# Reshaping an antibody against a DUF982 protein

Our target is a DUF982 domain-containing protein from the Rhizobium/Agrobacterium group.

Here is its sequence: MTTSELKVAVRPLHVEIDGVGRYRQVFSVDDLAALLLGGGWPQSAKADPAFHRALATSLDAMELYIDPETAREAFVRAAHAAGMHVLPDDMAEMRKAG

Here is our starting antibody Fv, with each chain numbered sequentially: VH: QVQLVQSGAEVKKPGSSVKVSCKASGGRFRFHLLSWVRQAPGQGLEWMGWIIAFGGFTNYAQKFQGRVIITADESSNTAYMELNSLKSEDTAVYYCAKFEYQRYDSSGDPFYFYIDIWGQGTMVTVSS VL: DIVLTQTPLSLPVSLGDQASISCRSSQSIVDSDGDTSLHWYLQKPGQSPKLLIYKVSNRFSGVPDRFSGSGSGTDFTLKISRVEAEDLGVYFCSQVTSSFRYTFGAGTKLELK

The two are predicted to dock like this:
């Protein structure tokens, strides 16, 4: 196993990126970066500074310059700015709304 | 310290294609966000697009969409820019440049975002 | 897309002069966090562009303090307090979006009278 094949683990989350009520599970900072860069991320949301921060922190976390939890927090803010829910993070707010 | 070294000058005929290389050393190539920028003689700078080798993701300027193909090869730490259907107005110096992220404190707050590392440039001349 | 308009396009000076270069954006480029990704580059003859000022007013490493940047919203200025021979060349402003798309101004040529 080479270091280039090693993924940086993150506290797991499910992000609503596959449609309303459709979630994708994430286990690594590598997965966070791939979602931000991929075609599923709304183009209009890429204008938000939260997107820039999420991508930058994810790349730095993969380089082990910062804690993966920091990248996770920035990702959650970017997802919220894009109109996506994140589980389990949003469960309390979703229960109150619903 | 990251350094970017580009392939040599090219002379091309109209209608042909050119593929310029940009070899990176230092840092981890997989995570470099590399832009291509060109400059026609006596003109300003024109952003063409970027690539990151991680996942092979690209973003192209609208003007070049459909004519430019940007690729990256992790095994050689080299990015490539291919421009098709060349015209005389494509005569320019082509640069690769690395977008630099700033370091973050323990809270994750970023300080800076900029491009600060440029290759030496590759002159592409399109003439009949 | 954002358009950056530089003025003047040519700036003749004598060594020791103060120089001032303007960059105006077609719309505000200040993000919701108060950050502005407006940068200044110098391109000397036969060289690639080099970063001078990032985020409006921050001097890049090794840049002399005679260079200063200022501005907000849509109006940005680069000043050189005392022009030296090594400062001659073409100055570009640039901006970058959150998705890393770049726009450059047309450039201002700083040249001897």
């Amino acid at each position: 196993m080479t270091t280039s094949e090693l993924k940086v683990a993150v506290r797991p989350l499910h992000v609503e990126i596959d449609g309303v009520g459709r979630y994708r599970q994430v286990f690594s900072v590598d997965d966070l970066a791939a979602l931000l860069l991929g075609g599923g991320w709304p183009q209009s949301a890429k204008a938000d500074p939260a997107f820039h921060r999420a991508l930058a922190t994810s790349l730095d976390a993969m380089e082990l310059y910062i804690d993966p939890e920091t990248a996770r927090e920035a990702f959650v803010r970017a997802a919220h700015a894009a109109g996506m829910h994140v589980l389990p993070d949003d469960m309390a707010e979703m229960r109150k709304a619903g | 310290q990251v350094q970017l070294v580009q392939s040599g000058a090219e002379v091309k005929k109209p209608g042909s294609s050119v593929k310029v290389s940009c070899k990176a050393s230092g840092g981890r190539f997989r995570f470099h966000l590399l832009s291509w920028v060109r400059q026609a003689p006596g003109q300003g700078l024109e952003w063409m697009g970027w690539i990151i080798a991680f996942g092979g993701f690209t973003n192209y300027a609208q003007k070049f969409q459909g004519r430019v193909i940007i690729t990256a090869d992790e095994s050689s730490n080299t990015a490539y820019m291919e421009l098709n259907s060349l015209k005389s107005e494509d005569t320019a110096v082509y640069y690769c440049a690395k977008f630099e992220y700033q370091r973050y404190d323990s809270s994750g707050d970023p300080f800076y975002f900029y491009i600060d590392i440029w290759g030496q440039g590759t002159m592409v001349t399109v003439s009949s | 897309d954002i358009v950056l308009t530089q003025t003047p396009l040519s700036l003749p000076v004598s060594l020791g002069d103060q120089a001032s270069i303007s960059c105006r954006s077609s719309q505000s480029i200040v993000d919701s966090d108060g950050d502005t990704s407006l940068h200044w580059y110098l391109q000397k003859p036969g060289q690639s562009p080099k970063l001078l000022i990032y985020k409006v007013s921050n001097r890049f490493s090794g840049v002399p303090d005679r260079f200063s940047g200022s501005g907000s919203g849509t109006d940005f200025t680069l000043k050189i307090s005392r022009v030296e021979a090594e400062d001659l060349g073409v100055y570009f402003c640039s901006q970058v979006t959150s998705s890393f798309r770049y726009t450059f101004g047309a450039g201002t040529k700083l040249e001897l009278k």

Every structure and every effect on binding that we discuss is computed, not measured.

## 1. Heavy-chain P110S

We begin in CDR-H3, where heavy-chain P110 rests against target R53, and we make it serine. Predicted binding is essentially unchanged, so the starting design remains the parent, the design we build on. Serine only grazes R53, and two contacts disappear elsewhere: heavy-chain R28 with target E63, and the salt bridge from light-chain D35 to R53. Apparently the interface tolerates some loosening.

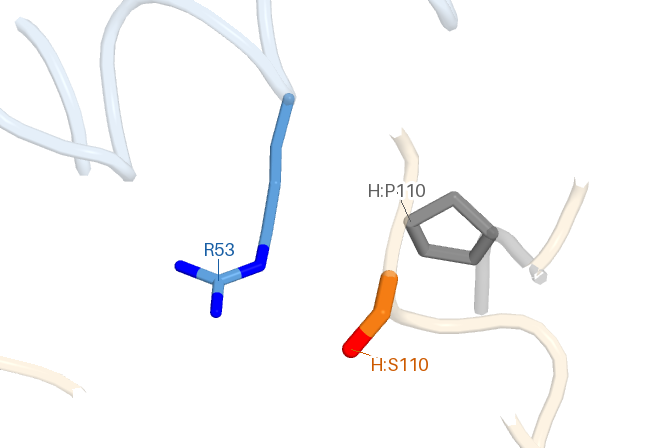
Heavy-chain P110S beside target R53, with the old side chain gray, the new one orange and the target blue. Each close-up shows one of several predicted models, with close polar atoms joined by dashes; the text follows the consensus of the predictions, so the two can differ.

## 2. Light-chain S98A

Now take light-chain S98 in CDR-L3, which hydrogen-bonds to the backbone of target A47 and, through its own backbone, to target H52. What does alanine do? Predicted affinity stays about level, and we keep serine. The bond to A47 goes, but alanine nestles against both residues and retains the backbone bond. New contacts from heavy-chain Y101 and R103 to target D60 may also compensate.

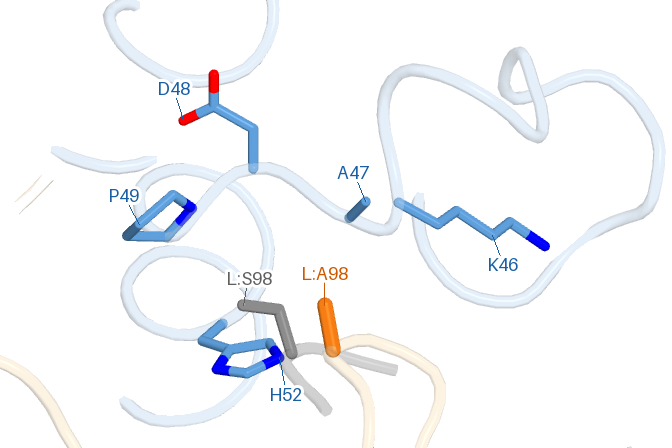
Light-chain S98A among target K46, A47, D48, P49 and H52.

## 3. Heavy-chain F99D

Heavy-chain F99, in CDR-H3, has no lasting contact with the target, and here it becomes aspartate. The variant is comparable by the score, and the parent stays. Neighboring contacts reshuffle, but aspartate does not engage the target either, which may be why so drastic a change matters little.

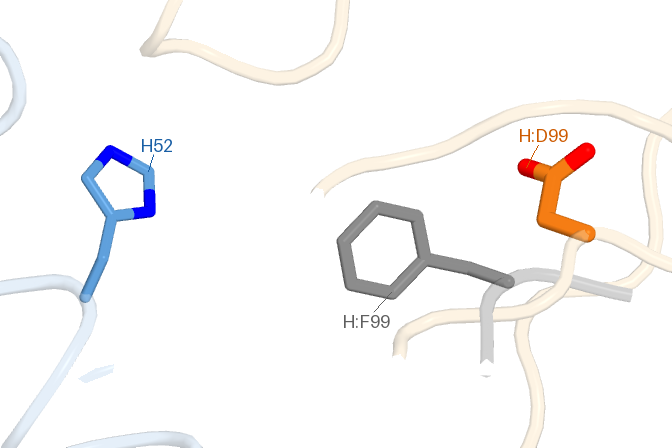
Heavy-chain F99D, shown with target H52.

## 4. Heavy-chain F57I

Let's move to CDR-H2, where heavy-chain F57 lies across target A34, L37 and G38, and substitute isoleucine. Predicted affinity is far lower, and the antibody cannot be placed reliably. Alanine and glycine offer a shallow surface, which a flat ring probably covers better than a branched side chain.

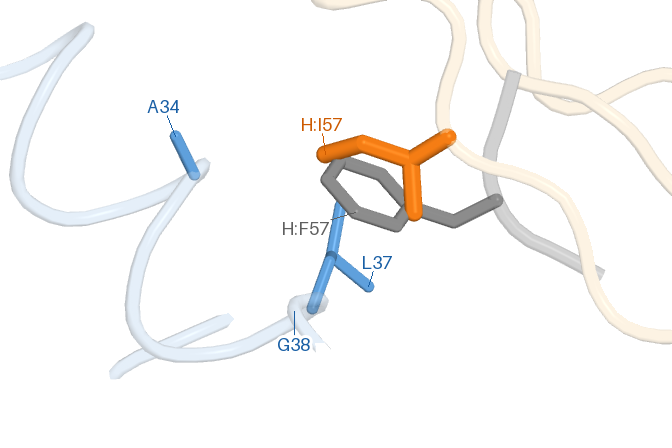
Heavy-chain F57I beside target A34, L37 and G38.

## 5. Heavy-chain F31D, Y104F and P110K; light-chain D35F

Here the substitutions come together. Heavy-chain F31 touches target M62 and E63, while heavy-chain Y104 has no stable partner. Heavy-chain P110 and light-chain D35 both meet target R53, the latter through a salt bridge. Predicted binding is sharply reduced, with no dependable structure. Removing a negative charge and adding a positive one near R53 could be costly, but so could losing the F31 ring.

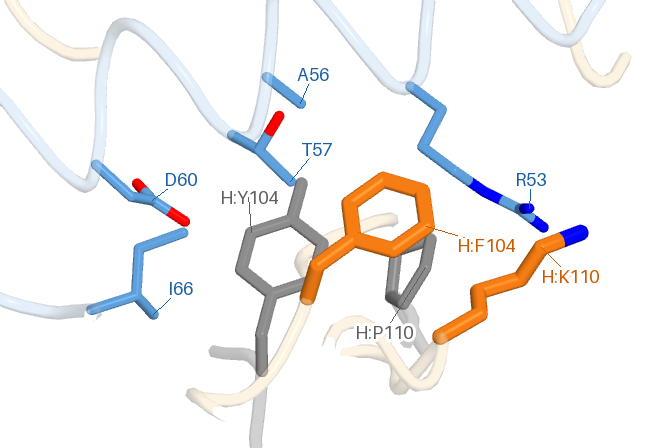
Heavy-chain Y104F and P110K with target R53, A56, T57, D60 and I66.

## 6. Heavy-chain R28S, F57Y and Q102D; light-chain S98G

In the parent, heavy-chain R28 leans on target E63, heavy-chain F57 covers the patch around target L37, and heavy-chain Q102 brushes target D60. Light-chain S98 holds target A47 and H52. This variant is predicted to bind much worse, and its placement is uncertain. Tyrosine's hydroxyl may suit the nonpolar patch poorly, though we cannot separate the four effects.

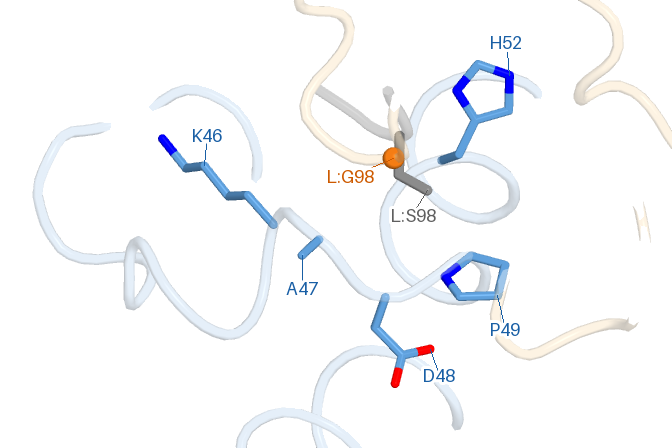
Light-chain S98G, overlaid on the parent's pose, near target A47, P49 and H52.

## 7. Heavy-chain F54M

Heavy-chain F54, in CDR-H2, sits among the target's helical residues D30, A33, A34, L37 and M62. Suppose we make it methionine. The result is far inferior by the score and gives no trustworthy complex. Methionine is still hydrophobic, so the ring's breadth and rigidity are likely what count.

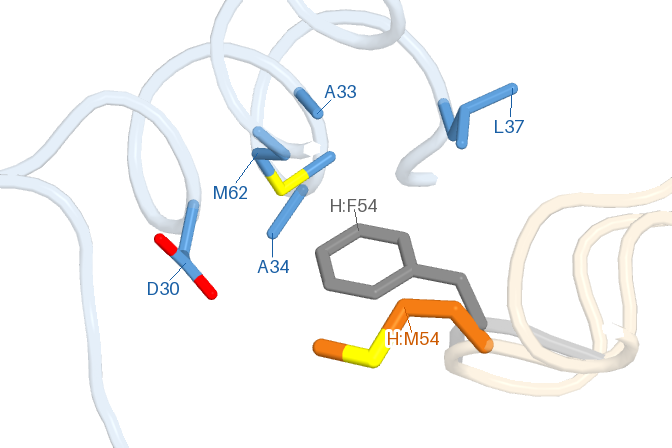
Heavy-chain F54M, overlaid on the parent's pose, among target D30, A33, A34, L37 and M62.

## 8. Heavy-chain F54N

At the same site, between target L37 and M62, we now put asparagine. Predicted affinity is much lower, and no clear binding mode emerges. A small polar amide presumably leaves this largely nonpolar surface poorly covered.

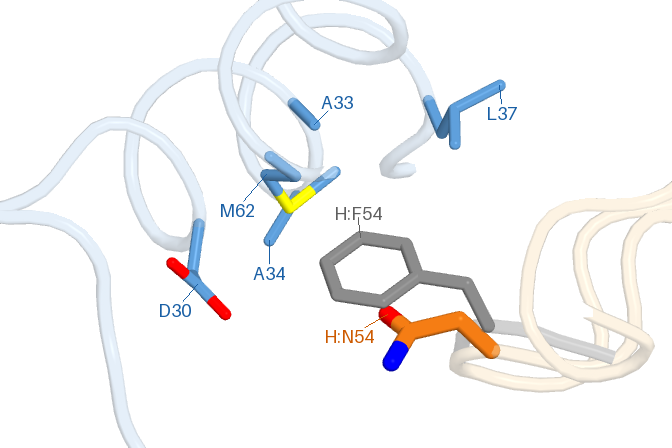
Heavy-chain F54N, overlaid on the parent's pose, with target D30, A33, A34, L37 and M62.

## 9. Heavy-chain F54V, S107R and P110Y; light-chain F100N

This variant changes heavy-chain F54 along with light-chain F100, which rests on target H52 and L55. Heavy-chain P110 touches target R53, and heavy-chain S107 has no regular contact. Predicted binding is greatly reduced, leaving no reliable contacts to inspect. Given the single substitutions, losing F54 could be enough, so we learn little about the others.

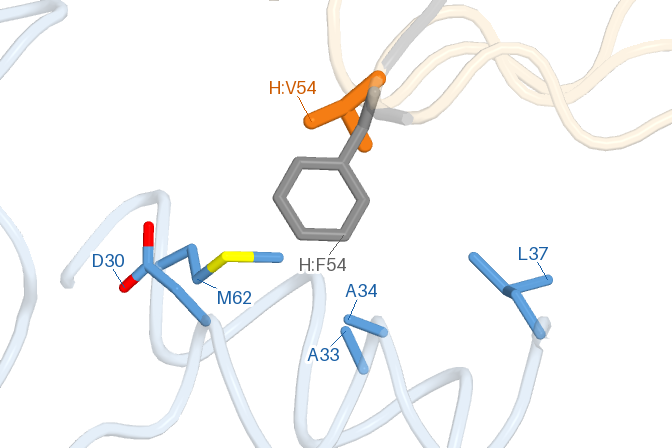
Heavy-chain F54V, overlaid on the parent's pose, near target A33, A34, L37 and M62.

## 10. Heavy-chain R28H

Next, histidine replaces heavy-chain R28, the CDR-H1 residue lying against target E63. The variant is predicted to bind far worse, with no settled orientation. A long, positive side chain may suit that glutamate better. But remember that variant 1 loses this contact without penalty, so the contact alone does not explain the drop.

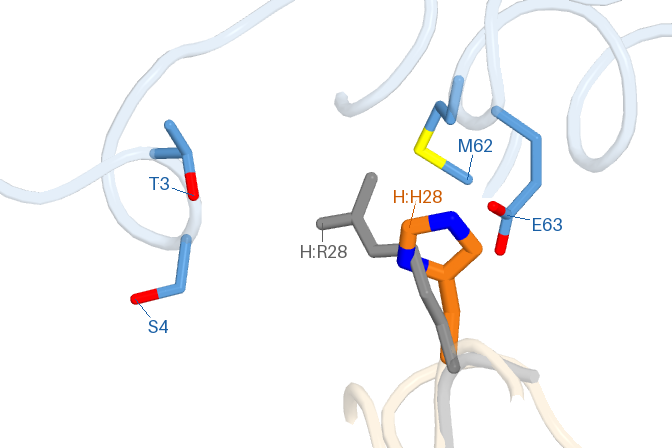
Heavy-chain R28H, overlaid on the parent's pose, with target T3, S4, M62 and E63.

## 11. Heavy-chain Y104M, P110Q and F111Y; light-chain S99D

Neither heavy-chain Y104 nor F111 consistently reaches the target. Heavy-chain P110 meets target R53, and light-chain S99 just skims target K46 and F51. With all four replaced, predicted affinity is higher, and this variant becomes the parent.

Heavy-chain Y111 now lies on target A56 and T57 and hydrogen-bonds to D60, something phenylalanine's side chain cannot do. Light-chain D99 settles against target K46 and F51, where its charge may complement the lysine, although no salt bridge appears. Meanwhile, heavy-chain M104 has no steady contact, Q110 scarcely reaches target R53, and heavy-chain Y101 lets go of target L59. Y111 and D99 are plausible contributors, but neither is tested alone.

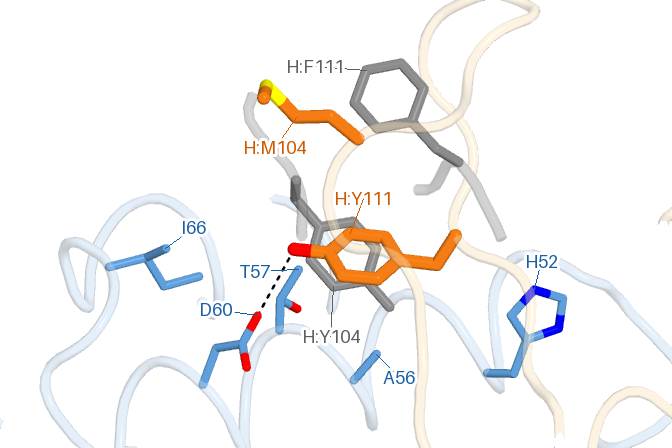
Heavy-chain F111Y and Y104M, with the two binders superimposed, near target H52, A56, T57, D60 and I66.

## 12. Heavy-chain D109T

On this parent, we change heavy-chain D109, a CDR-H3 residue without a persistent partner, to threonine. Predicted binding is improved, and we carry the substitution forward. Threonine makes only glancing contact with target R53, but heavy-chain Y101 regains target L59, and heavy-chain Y111 adds packing against target D60. The benefit may therefore be indirect, coming from how the loop sits.

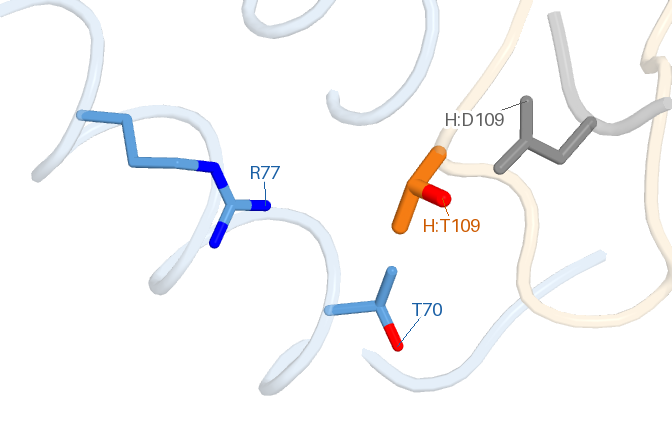
Heavy-chain D109T, with the two binders superimposed, alongside target T70 and R77.

## 13. Heavy-chain G108F, T109N and Y111R; light-chain D35P

Heavy-chain G108 lightly touches target T57 and T70, and heavy-chain Y111 engages target A56, T57 and D60. Target R53 is grazed by heavy-chain T109 and salt-bridged by light-chain D35. The combination is inferior by the score, so the parent stands.

There are new contacts: heavy-chain F108 covers target T57 and T70, heavy-chain R111 forms a salt bridge with target D60, and light-chain P35 meets target A47. But the tyrosine's packing and the D35 salt bridge vanish, heavy-chain W50 leaves target L37, and heavy-chain I52 and Y101 leave target L59. Those losses seem to outweigh the gains.

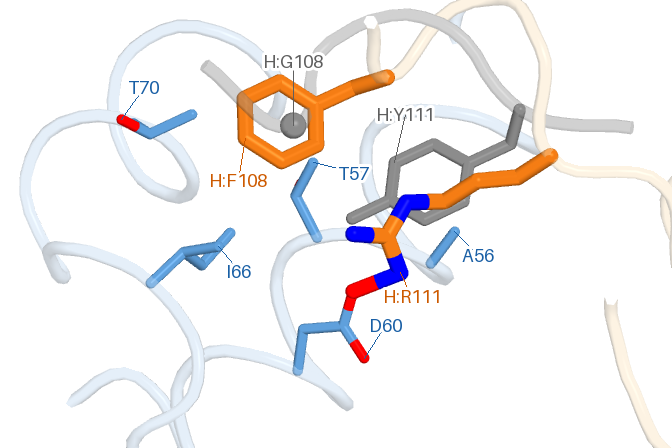
Heavy-chain Y111R and G108F with target A56, T57, D60, I66 and T70.

## 14. Heavy-chain F54L, F57L, R103K and Y111A

Heavy-chain F54 and F57 share target L37. Heavy-chain R103 touches target I66 and forms a salt bridge with target D60, which is also the hydrogen-bond partner of heavy-chain Y111. After these substitutions, predicted affinity is far lower and the complex is unresolved. Removing three rings probably strips packing from two patches at once.

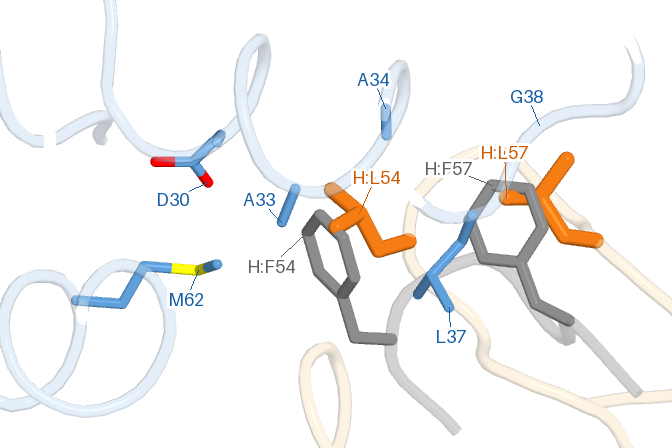
Heavy-chain F54L and F57L with target D30, A33, A34, L37, G38 and M62.

## 15. Heavy-chain W50D and F113Y; light-chain S98N and F100M

Heavy-chain W50 contacts target L37, while heavy-chain F113 and light-chain S98 and F100 gather around target H52. Predicted binding is severely reduced, and the modelled arrangement is unreliable. A charge beside leucine, or disturbed packing around the histidine, could be responsible.

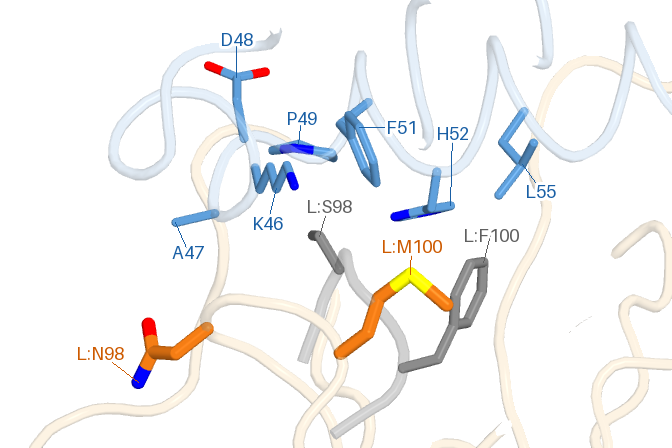
Light-chain S98N and F100M, overlaid on the parent's pose, near target A47, F51, H52 and L55.

## What this target wants

Our best design is variant 12, which is predicted to bind far better than the start. It carries heavy-chain Y104M, D109T, P110Q and F111Y, plus light-chain S99D.

Here is its sequence: VH: QVQLVQSGAEVKKPGSSVKVSCKASGGRFRFHLLSWVRQAPGQGLEWMGWIIAFGGFTNYAQKFQGRVIITADESSNTAYMELNSLKSEDTAVYYCAKFEYQRMDSSGTQYYFYIDIWGQGTMVTVSS VL: DIVLTQTPLSLPVSLGDQASISCRSSQSIVDSDGDTSLHWYLQKPGQSPKLLIYKVSNRFSGVPDRFSGSGSGTDFTLKISRVEAEDLGVYFCSQVTSDFRYTFGAGTKLELK

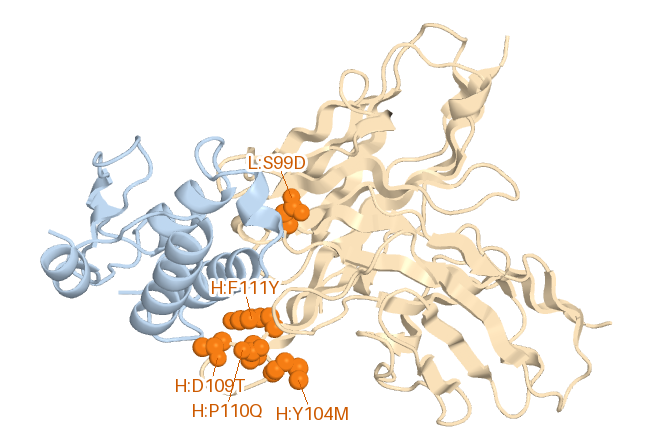
The final complex, with the target pale blue, the binder pale orange and side chains that differ from the start as orange spheres.

So what do the predictions favor? First, they favor phenylalanines at heavy-chain 54 and 57, covering the nonpolar surface around target A34 and L37, and arginine over histidine at heavy-chain 28. Single substitutions support each preference. The rings of heavy-chain F31, W50 and F113 and light-chain F100 extend the packing to target M62, L37 and H52, though we only see them changed in groups.

Second, the favored design gives the target's charges partners: heavy-chain R103 and Y111 for D60, light-chain D33 and D35 for R53, and light-chain D99 beside K46. At heavy-chain 109, neutral threonine is preferred to aspartate.

Finally, the predictions argue against trading the CDR-H2 rings for aliphatic or small polar side chains, and against buying a new salt bridge at the cost of established packing.